# Shaping a minibinder against MreB

The target is the bacterial cell shape-determining protein MreB.

Target sequence: MVGTTEVAVISLNGVVYSSSVRIGGDRFDEAIINYVRRNYGSLIGEATAERIKHEIGSAYPGDEVREIEVRGRNLAEGVPRGFTLNSNEILEALQEPLTGIVSAVMVALEQCPPELASDISERGMVLTGGGALLRNLDRLLMEETGIPVVVAEDPLTCVARGGGKALEMIDMHGGDLFSEE

Starting binder sequence: RRLDDLEGETVEFRVRFRDRSGEVRTYRVTLPAADALNPEDFARALLAPVRAADGEEGPFEVLSIRDSSDRRRR

Co-folded model of the target and the binder:
Amino acid sequence: MVGTTEVAVISLNGVVYSSSVRIGGDRFDEAIINYVRRNYGSLIGEATAERIKHEIGSAYPGDEVREIEVRGRNLAEGVPRGFTLNSNEILEALQEPLTGIVSAVMVALEQCPPELASDISERGMVLTGGGALLRNLDRLLMEETGIPVVVAEDPLTCVARGGGKALEMIDMHGGDLFSEE
Amino acid sequence: RRLDDLEGETVEFRVRFRDRSGEVRTYRVTLPAADALNPEDFARALLAPVRAADGEEGPFEVLSIRDSSDRRRR
Repeated sequence: MVGTTEVAVISLNGVVYSSSVRIGGDRFDEAIINYVRRNYGSLIGEATAERIKHEIGSAYPGDEVREIEVRGRNLAEGVPRGFTLNSNEILEALQEPLTGIVSAVMVALEQCPPELASDISERGMVLTGGGALLRNLDRLLMEETGIPVVVAEDPLTCVARGGGKALEMIDMHGGDLFSEE
Repeated sequence: RRLDDLEGETVEFRVRFRDRSGEVRTYRVTLPAADALNPEDFARALLAPVRAADGEEGPFEVLSIRDSSDRRRR
């Protein structure tokens, strides 16, 4: 299953617009892998790309530049080499998939009746799932749309059990919040 | 555990709200697991505290953006 971003306008009477694009965490990881190949002549694996994304990845310019040291297989020499990446480079690497997400949101706003778009513009939008975990995606969307953004973070969840509470990691990335399994 | 294994239970999410000025506020939302599985109920539950602070009542329209990624990701 490849990662997707789903955009939906939900009214009192149900979904009035929905769209799905094949842009998710795996597309971000691929963008980082391709950037490193092109700019450092090096191959890195998906696990390394995911670590880079987690540690210094961002959808929007920040106040501080972050750095990470990584190792990859240098293509010209065929041996491992270390190099340093910074958050500005990763922001550049992610532009194509991020533009796709922004475009999908803008189309959704454009396709819904003006009355609904106006109400959404005043009240906000909701981000959920894996796309919400890329640092500053909420900021990118707010800056591009002018619409306030609510983000659900799901690494820690509290569940009531037997008259008490237990802190558990709930697998919201069981991919399908709408799955019946 | 998976969310769909929690029938009859409640779950709590940490939620971040970014307003038009770029300021971020954090709050928690508690809702039945069944509601979290429904995209409409989930989106409304996440946004409801912001709307309540503005004194608004009743159902409302929401723009929902959701990443449907592989369960093993991250």

All structures and binding outcomes described here are computed, and none has been measured.

## The first strand and the helices

What happens when the binder takes V11A in its first strand and T26D in its second? The mutant scores far below the starting design, which is the current lead. Binder Val11 only grazes target Cys158 and Val159, and binder Thr26 has no steady partner. The model cannot place the mutant reliably, and such light contacts do not explain why.

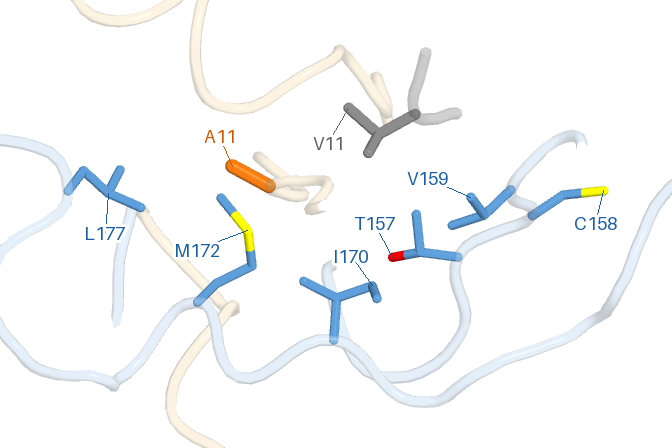
V11A is overlaid on the earlier pose near target Cys158 and Val159, with the old side chain gray, the new one orange and target residues blue. The close-ups each come from a single predicted structure, whose polar contacts are dashed; the text counts only contacts that most of the models share.

How do R14K, in the first strand, and F60I, in a loop, fare together? They are predicted to destabilize the complex greatly. Binder Arg14 makes a backbone hydrogen bond to target Glu153, while binder Phe60 brushes target Ile10 and Leu12. Lysine could keep that bond and isoleucine is still hydrophobic, yet no trustworthy pose emerges.

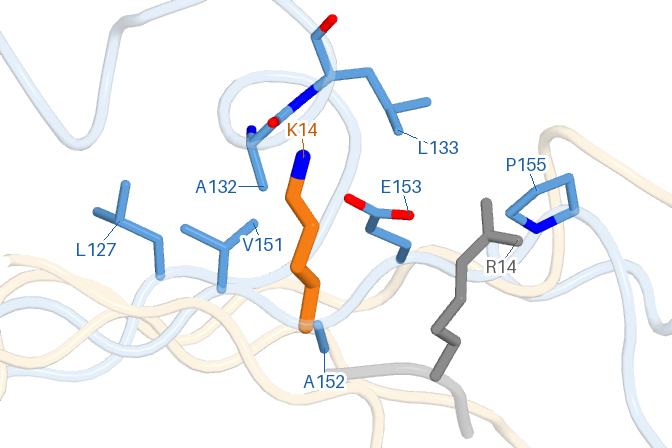
R14K is overlaid on the earlier pose near target Ala152, Glu153 and Pro155.

What does L46V do in the second helix? This mutant is far less likely to bind, by the model. Binder Leu46 rests against target Val126 and Ala152, and with valine the pose becomes uncertain. The shorter, branched side chain may fall short of this hydrophobic patch, and it also suits a helix less well.

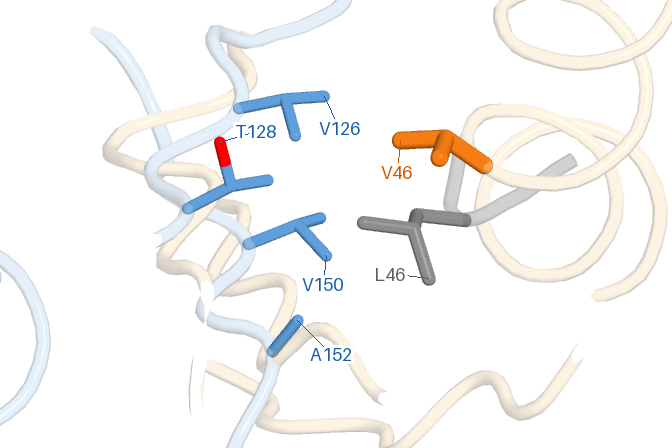
L46V is overlaid on the earlier pose near target Val126 and Ala152.

And L37E with P39A, one swap in each helix? Predicted binding is much weaker. Binder Leu37 has no lasting target contact, and binder Pro39 just skims target Ile10. The mutant finds no dependable pose, perhaps because a new charge or the loss of a rigid proline disturbs the binder's own fold.

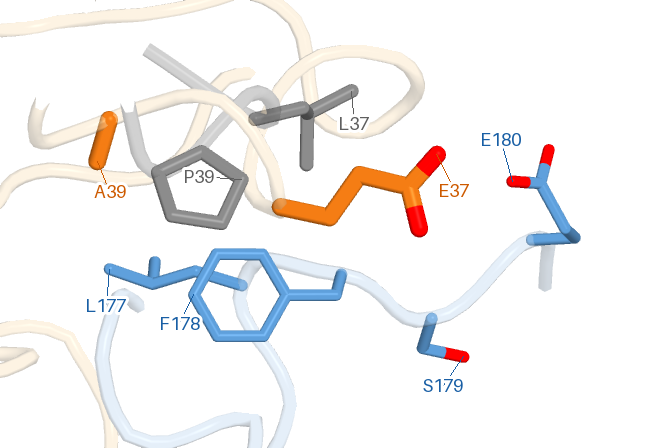
L37E and P39A are overlaid on the earlier pose near target Leu177, Phe178, Ser179 and Glu180.

## The third strand and its flanking loops

What comes of the loop swaps E56K and S69E? The mutant scores below the current lead. Binder Glu56 forms a salt bridge with target Arg123, so lysine could turn attraction into repulsion. Binder Ser69 lightly touches target Gly3 and Gly25, where glutamate may be bulky. With the new pose in doubt, either explanation remains open.

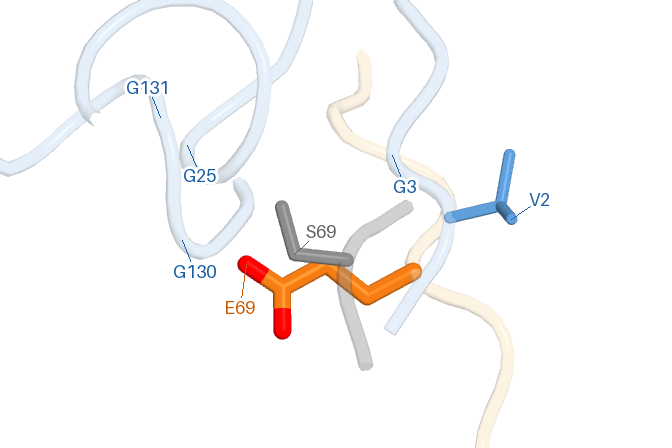
S69E is shown near target Gly3 and Gly25.

How does the binder respond to A36L in the first helix and E61P just before the third strand? The pair is predicted to stabilize the complex, and this mutant becomes the current lead. Binder Glu61 lies against target Ser11 and Leu116, close to the like charge of target Asp119. Proline is uncharged and packs against Leu116 and Asp119, plausibly relieving repulsion while stiffening the loop. Binder position 36 has no steady contact before or after, though an indirect contribution is possible. The first strand also gains packing with target Val150 and Glu153, while the binder's N-terminus loses contacts with target Ile170, Asp171 and Met172.

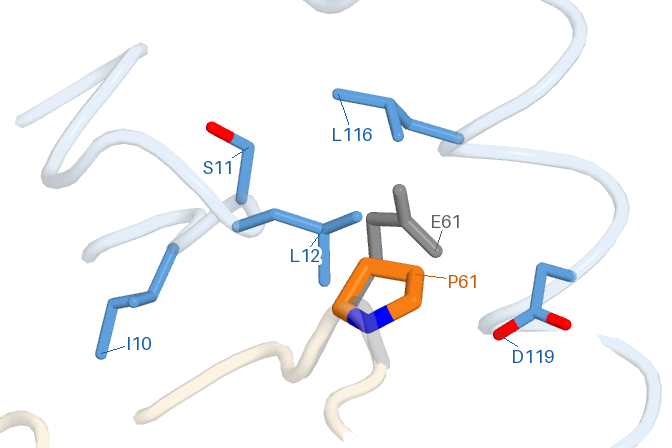
E61P is shown near target Ser11, Leu116 and Asp119.

What is the effect of L63F in the third strand? The mutant is predicted to bind far more weakly. Binder Leu63 nestles among target Leu109, Ile120 and Met125. Phenylalanine keeps the backbone bond to target Val126 and reaches target Val7, Val9, Val105 and Ala108, but leaves Ile120. Meanwhile, binder Leu46 parts from target Val126, and binder Val15 from target Val150. The larger ring may wedge the surfaces apart even as it touches more of the pocket.

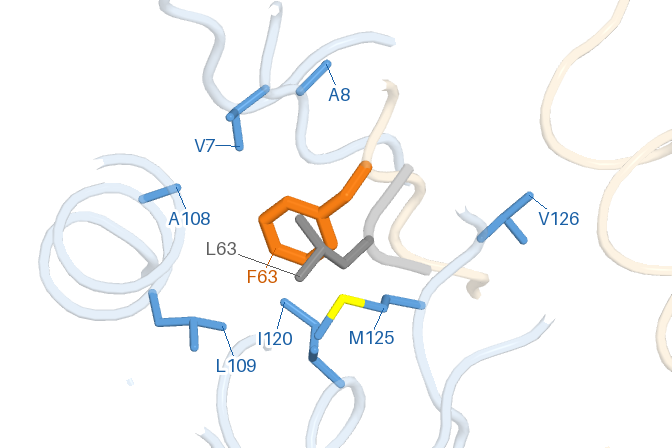
L63F is shown near target Leu109, Ile120 and Met125, with the old binder overlaid on the new pose.

## The sheet and neighboring loops

Where do T26D and T30V, both in the second strand, leave the design? They leave it scoring far below the current lead. Neither position holds a steady target contact, with old or new residues. Elsewhere, binder Arg44 loses its hydrogen bond to the backbone of target Ser11, and binder Leu46 leaves target Val126. Any effect of these swaps is probably indirect.

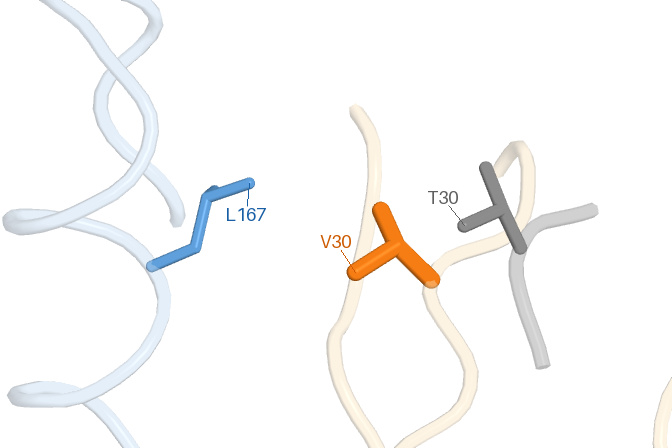
T30V is shown with target Leu167.

What follows from R18E in the first strand and R71F in the tail? By the model, binding becomes much less likely. Binder Arg18 forms a salt bridge with target Asp138, packs against target Arg139 and Met142, and makes a backbone bond to target Val149. Glutamate might suit Arg139 but could repel Asp138. Binder Arg71 only glances off target Met1. The mutant's pose is unreliable, and the swaps' effects cannot be separated.

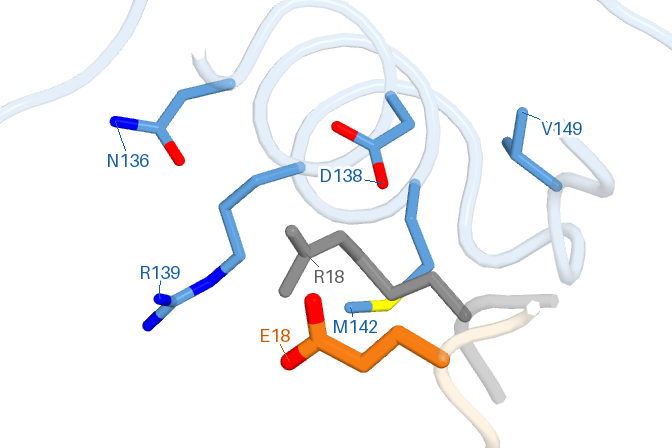
R18E is shown near target Asp138, Arg139 and Met142.

How about R2F at the N-terminus with V62G in the third strand? A large destabilization is predicted. Binder Arg2 has no regular partner, whereas binder Val62 makes a backbone bond to target Ile10 and packs against target Val126. Glycine removes that side chain and tends to loosen strands, a plausible but unproven reason why the model settles on no pose.

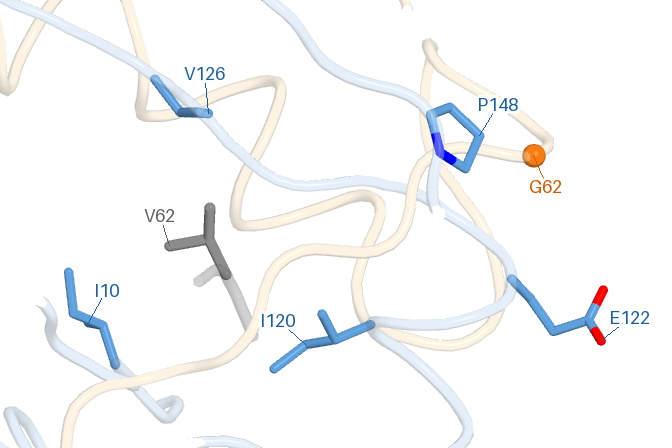
V62G is overlaid on the earlier pose near target Ile10 and Val126.

What if R44L, in the second helix, accompanies the loop reversion P61E? The mutant scores well below the current lead, by a large margin. Leucine cannot supply the side-chain hydrogen bond from binder Arg44 to the backbone of target Ser11. Glutamate gives up binder Pro61's packing and could again repel target Asp119. Both may matter, but no convincing pose is available to show it.

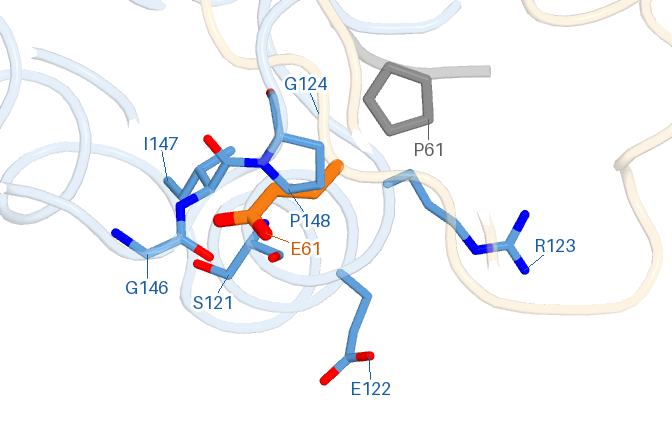
P61E is overlaid on the earlier pose near target Ser121, Glu122 and Arg123.

What does R20I do in the loop after the first strand? Predicted binding is essentially unchanged, and the current lead stays. Binder Arg20 hydrogen-bonds to the backbones of target Ser121 and Gly146. Isoleucine loses those bonds but keeps packing against target Pro148 and adds target Ile147. Hydrophobic contact seems to compensate for polar contact here.

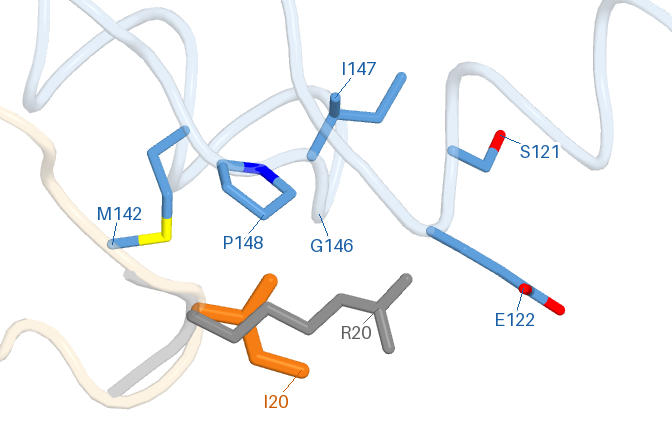
R20I is shown near target Ser121, Gly146, Ile147 and Pro148.

## The tail, the sheet and the second helix

How do T10S in the first strand and D70P in the tail perform? The mutant is predicted to bind more weakly. Binder Thr10 bonds to the backbone of target Val159 through both its backbone and its side chain, and serine keeps only the backbone link. Binder Asp70 grazes target Val2, while proline packs against target Met1. Binder Arg72 gains a salt bridge with target Glu50, but the gains apparently do not cover the cost.

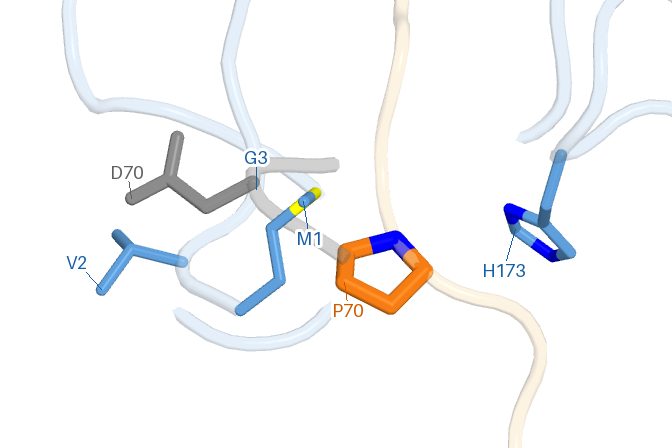
D70P is shown near target Met1 and Val2, with the old binder overlaid on the new pose.

What about D67E, at the end of the third strand? This swap is predicted to destabilize the complex severely. Binder Asp67 makes a backbone bond to target Thr128 and sits against target Gly129 and Gly130. Glutamate has the same charge but is longer, and the mutant cannot be placed with confidence. This glycine-rich loop probably leaves little spare room.

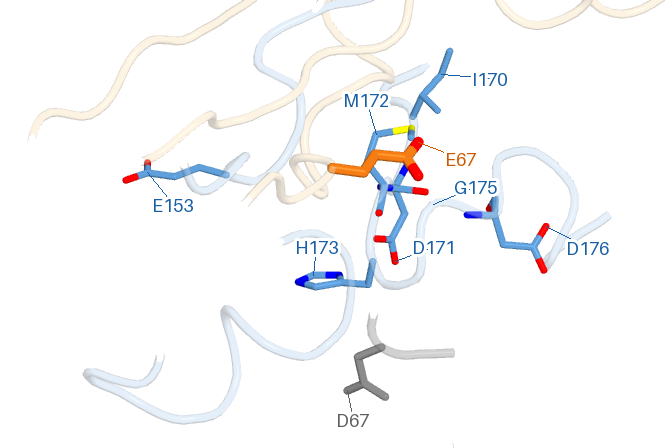
D67E is overlaid on the earlier pose near target Glu153, Asp171 and Met172.

What results from R18I in the first strand and L47V in the second helix? The mutant is less likely to bind, by the model. Binder Ile18 preserves arginine's packing and backbone bond, and avoids the like charge of target Arg139, but forfeits the salt bridge to target Asp138. Binder Leu47 brushes target Arg123, Gly124, Val126 and Val150, whereas valine brushes only Val126. Lost charge pairing, shorter reach or both may be responsible.

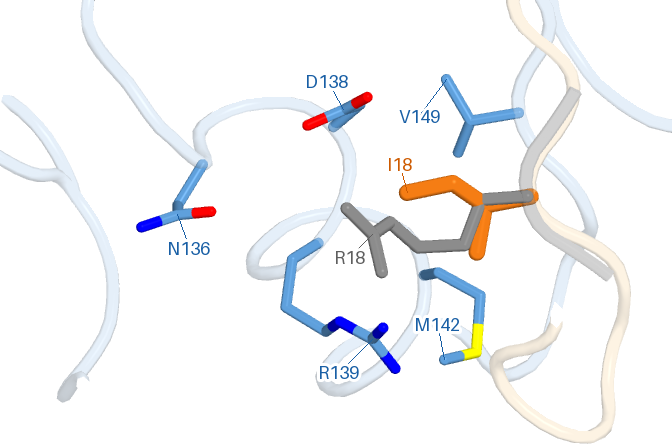
R18I is shown near target Asp138, Arg139 and Met142.

How does E9Q, before the first strand, combine with A43S in the second helix? The mutant scores level with the current lead and is not carried forward. Binder Glu9 packs against target Cys158, while glutamine only skims target Ala160 and Arg161. Binder Ser43 meets target Val126 just as alanine does. Both sites appear to tolerate these modest changes.

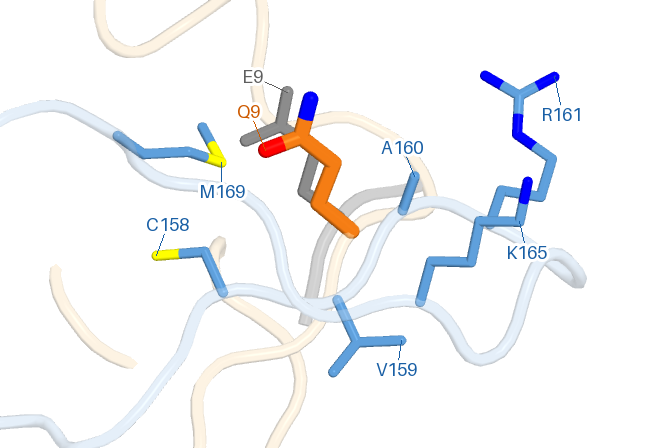
E9Q is shown near target Cys158, Ala160 and Arg161.

What does T26D do alone in the second strand? The mutant is predicted to bind more tightly and becomes the current lead. Binder position 26 still has no steady target contact. However, binder Asn38 gains a hydrogen bond to target Asn13, and binder Pro39 and Glu40 pack against target Ile10 and Ser11, respectively. Binder Arg16 loses its salt bridges to target Asp138 and Glu153. The binder may be reseating, though the contacts do not reveal why.

This result implicates T30V in the earlier pairing on the same background. It also casts suspicion on V11A, although that mutant was built on the starting design.

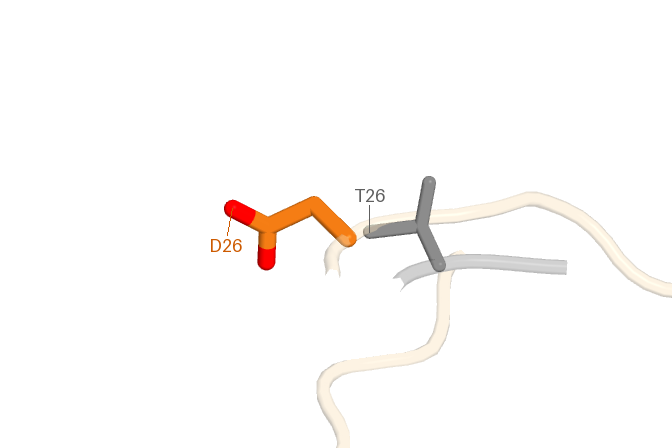
T26D is shown with no target residue close enough to draw.

## The whole complex

The best design carries T26D, A36L and E61P. It scores far above the starting design, and its interface is predicted with confidence.

Final binder sequence: RRLDDLEGETVEFRVRFRDRSGEVRDYRVTLPAADLLNPEDFARALLAPVRAADGEEGPFPVLSIRDSSDRRRR

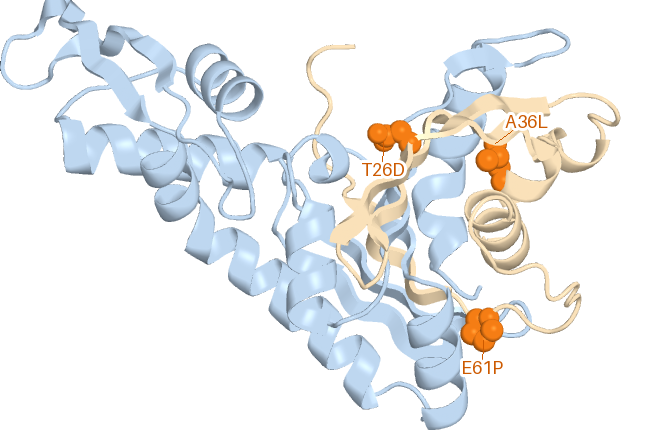
The final complex is shown with the target pale blue, the binder pale orange and the side chains that differ from the start as orange spheres.

## What MreB wants from a binder

The predictions favor a binder that pairs backbone to backbone along exposed stretches of MreB. Binder residues 10 to 18 follow the target from Val159 back to Val149. Binder residues 62 to 68 run between target Thr4 to Ile10 on one side and Val126 to Gly130 on the other.

On this framework, the model prefers closely matched side chains: leucine at binder position 63 for the hydrophobic pocket, leucine at 46 near target Ala152, and aspartate at 67 against the glycine-rich loop. Binder Ile65 stays packed against target Val105, Met125 and Leu127, though it is never varied. Paired swaps give more tentative support to Val62, to Arg18 facing target Asp138, and to an uncharged Pro61 beside target Asp119. Away from the interface, Asp26 is favored, and Thr30 is better kept than changed to valine. Binder positions 9, 20 and 43 accept the alternatives tried.

The predictions argue against an aromatic ring at 63, a shorter side chain at 46 and a longer acid at 67. Less firmly, they discourage glycine at 62 and like charges facing target Asp119, Arg123 or Asp138.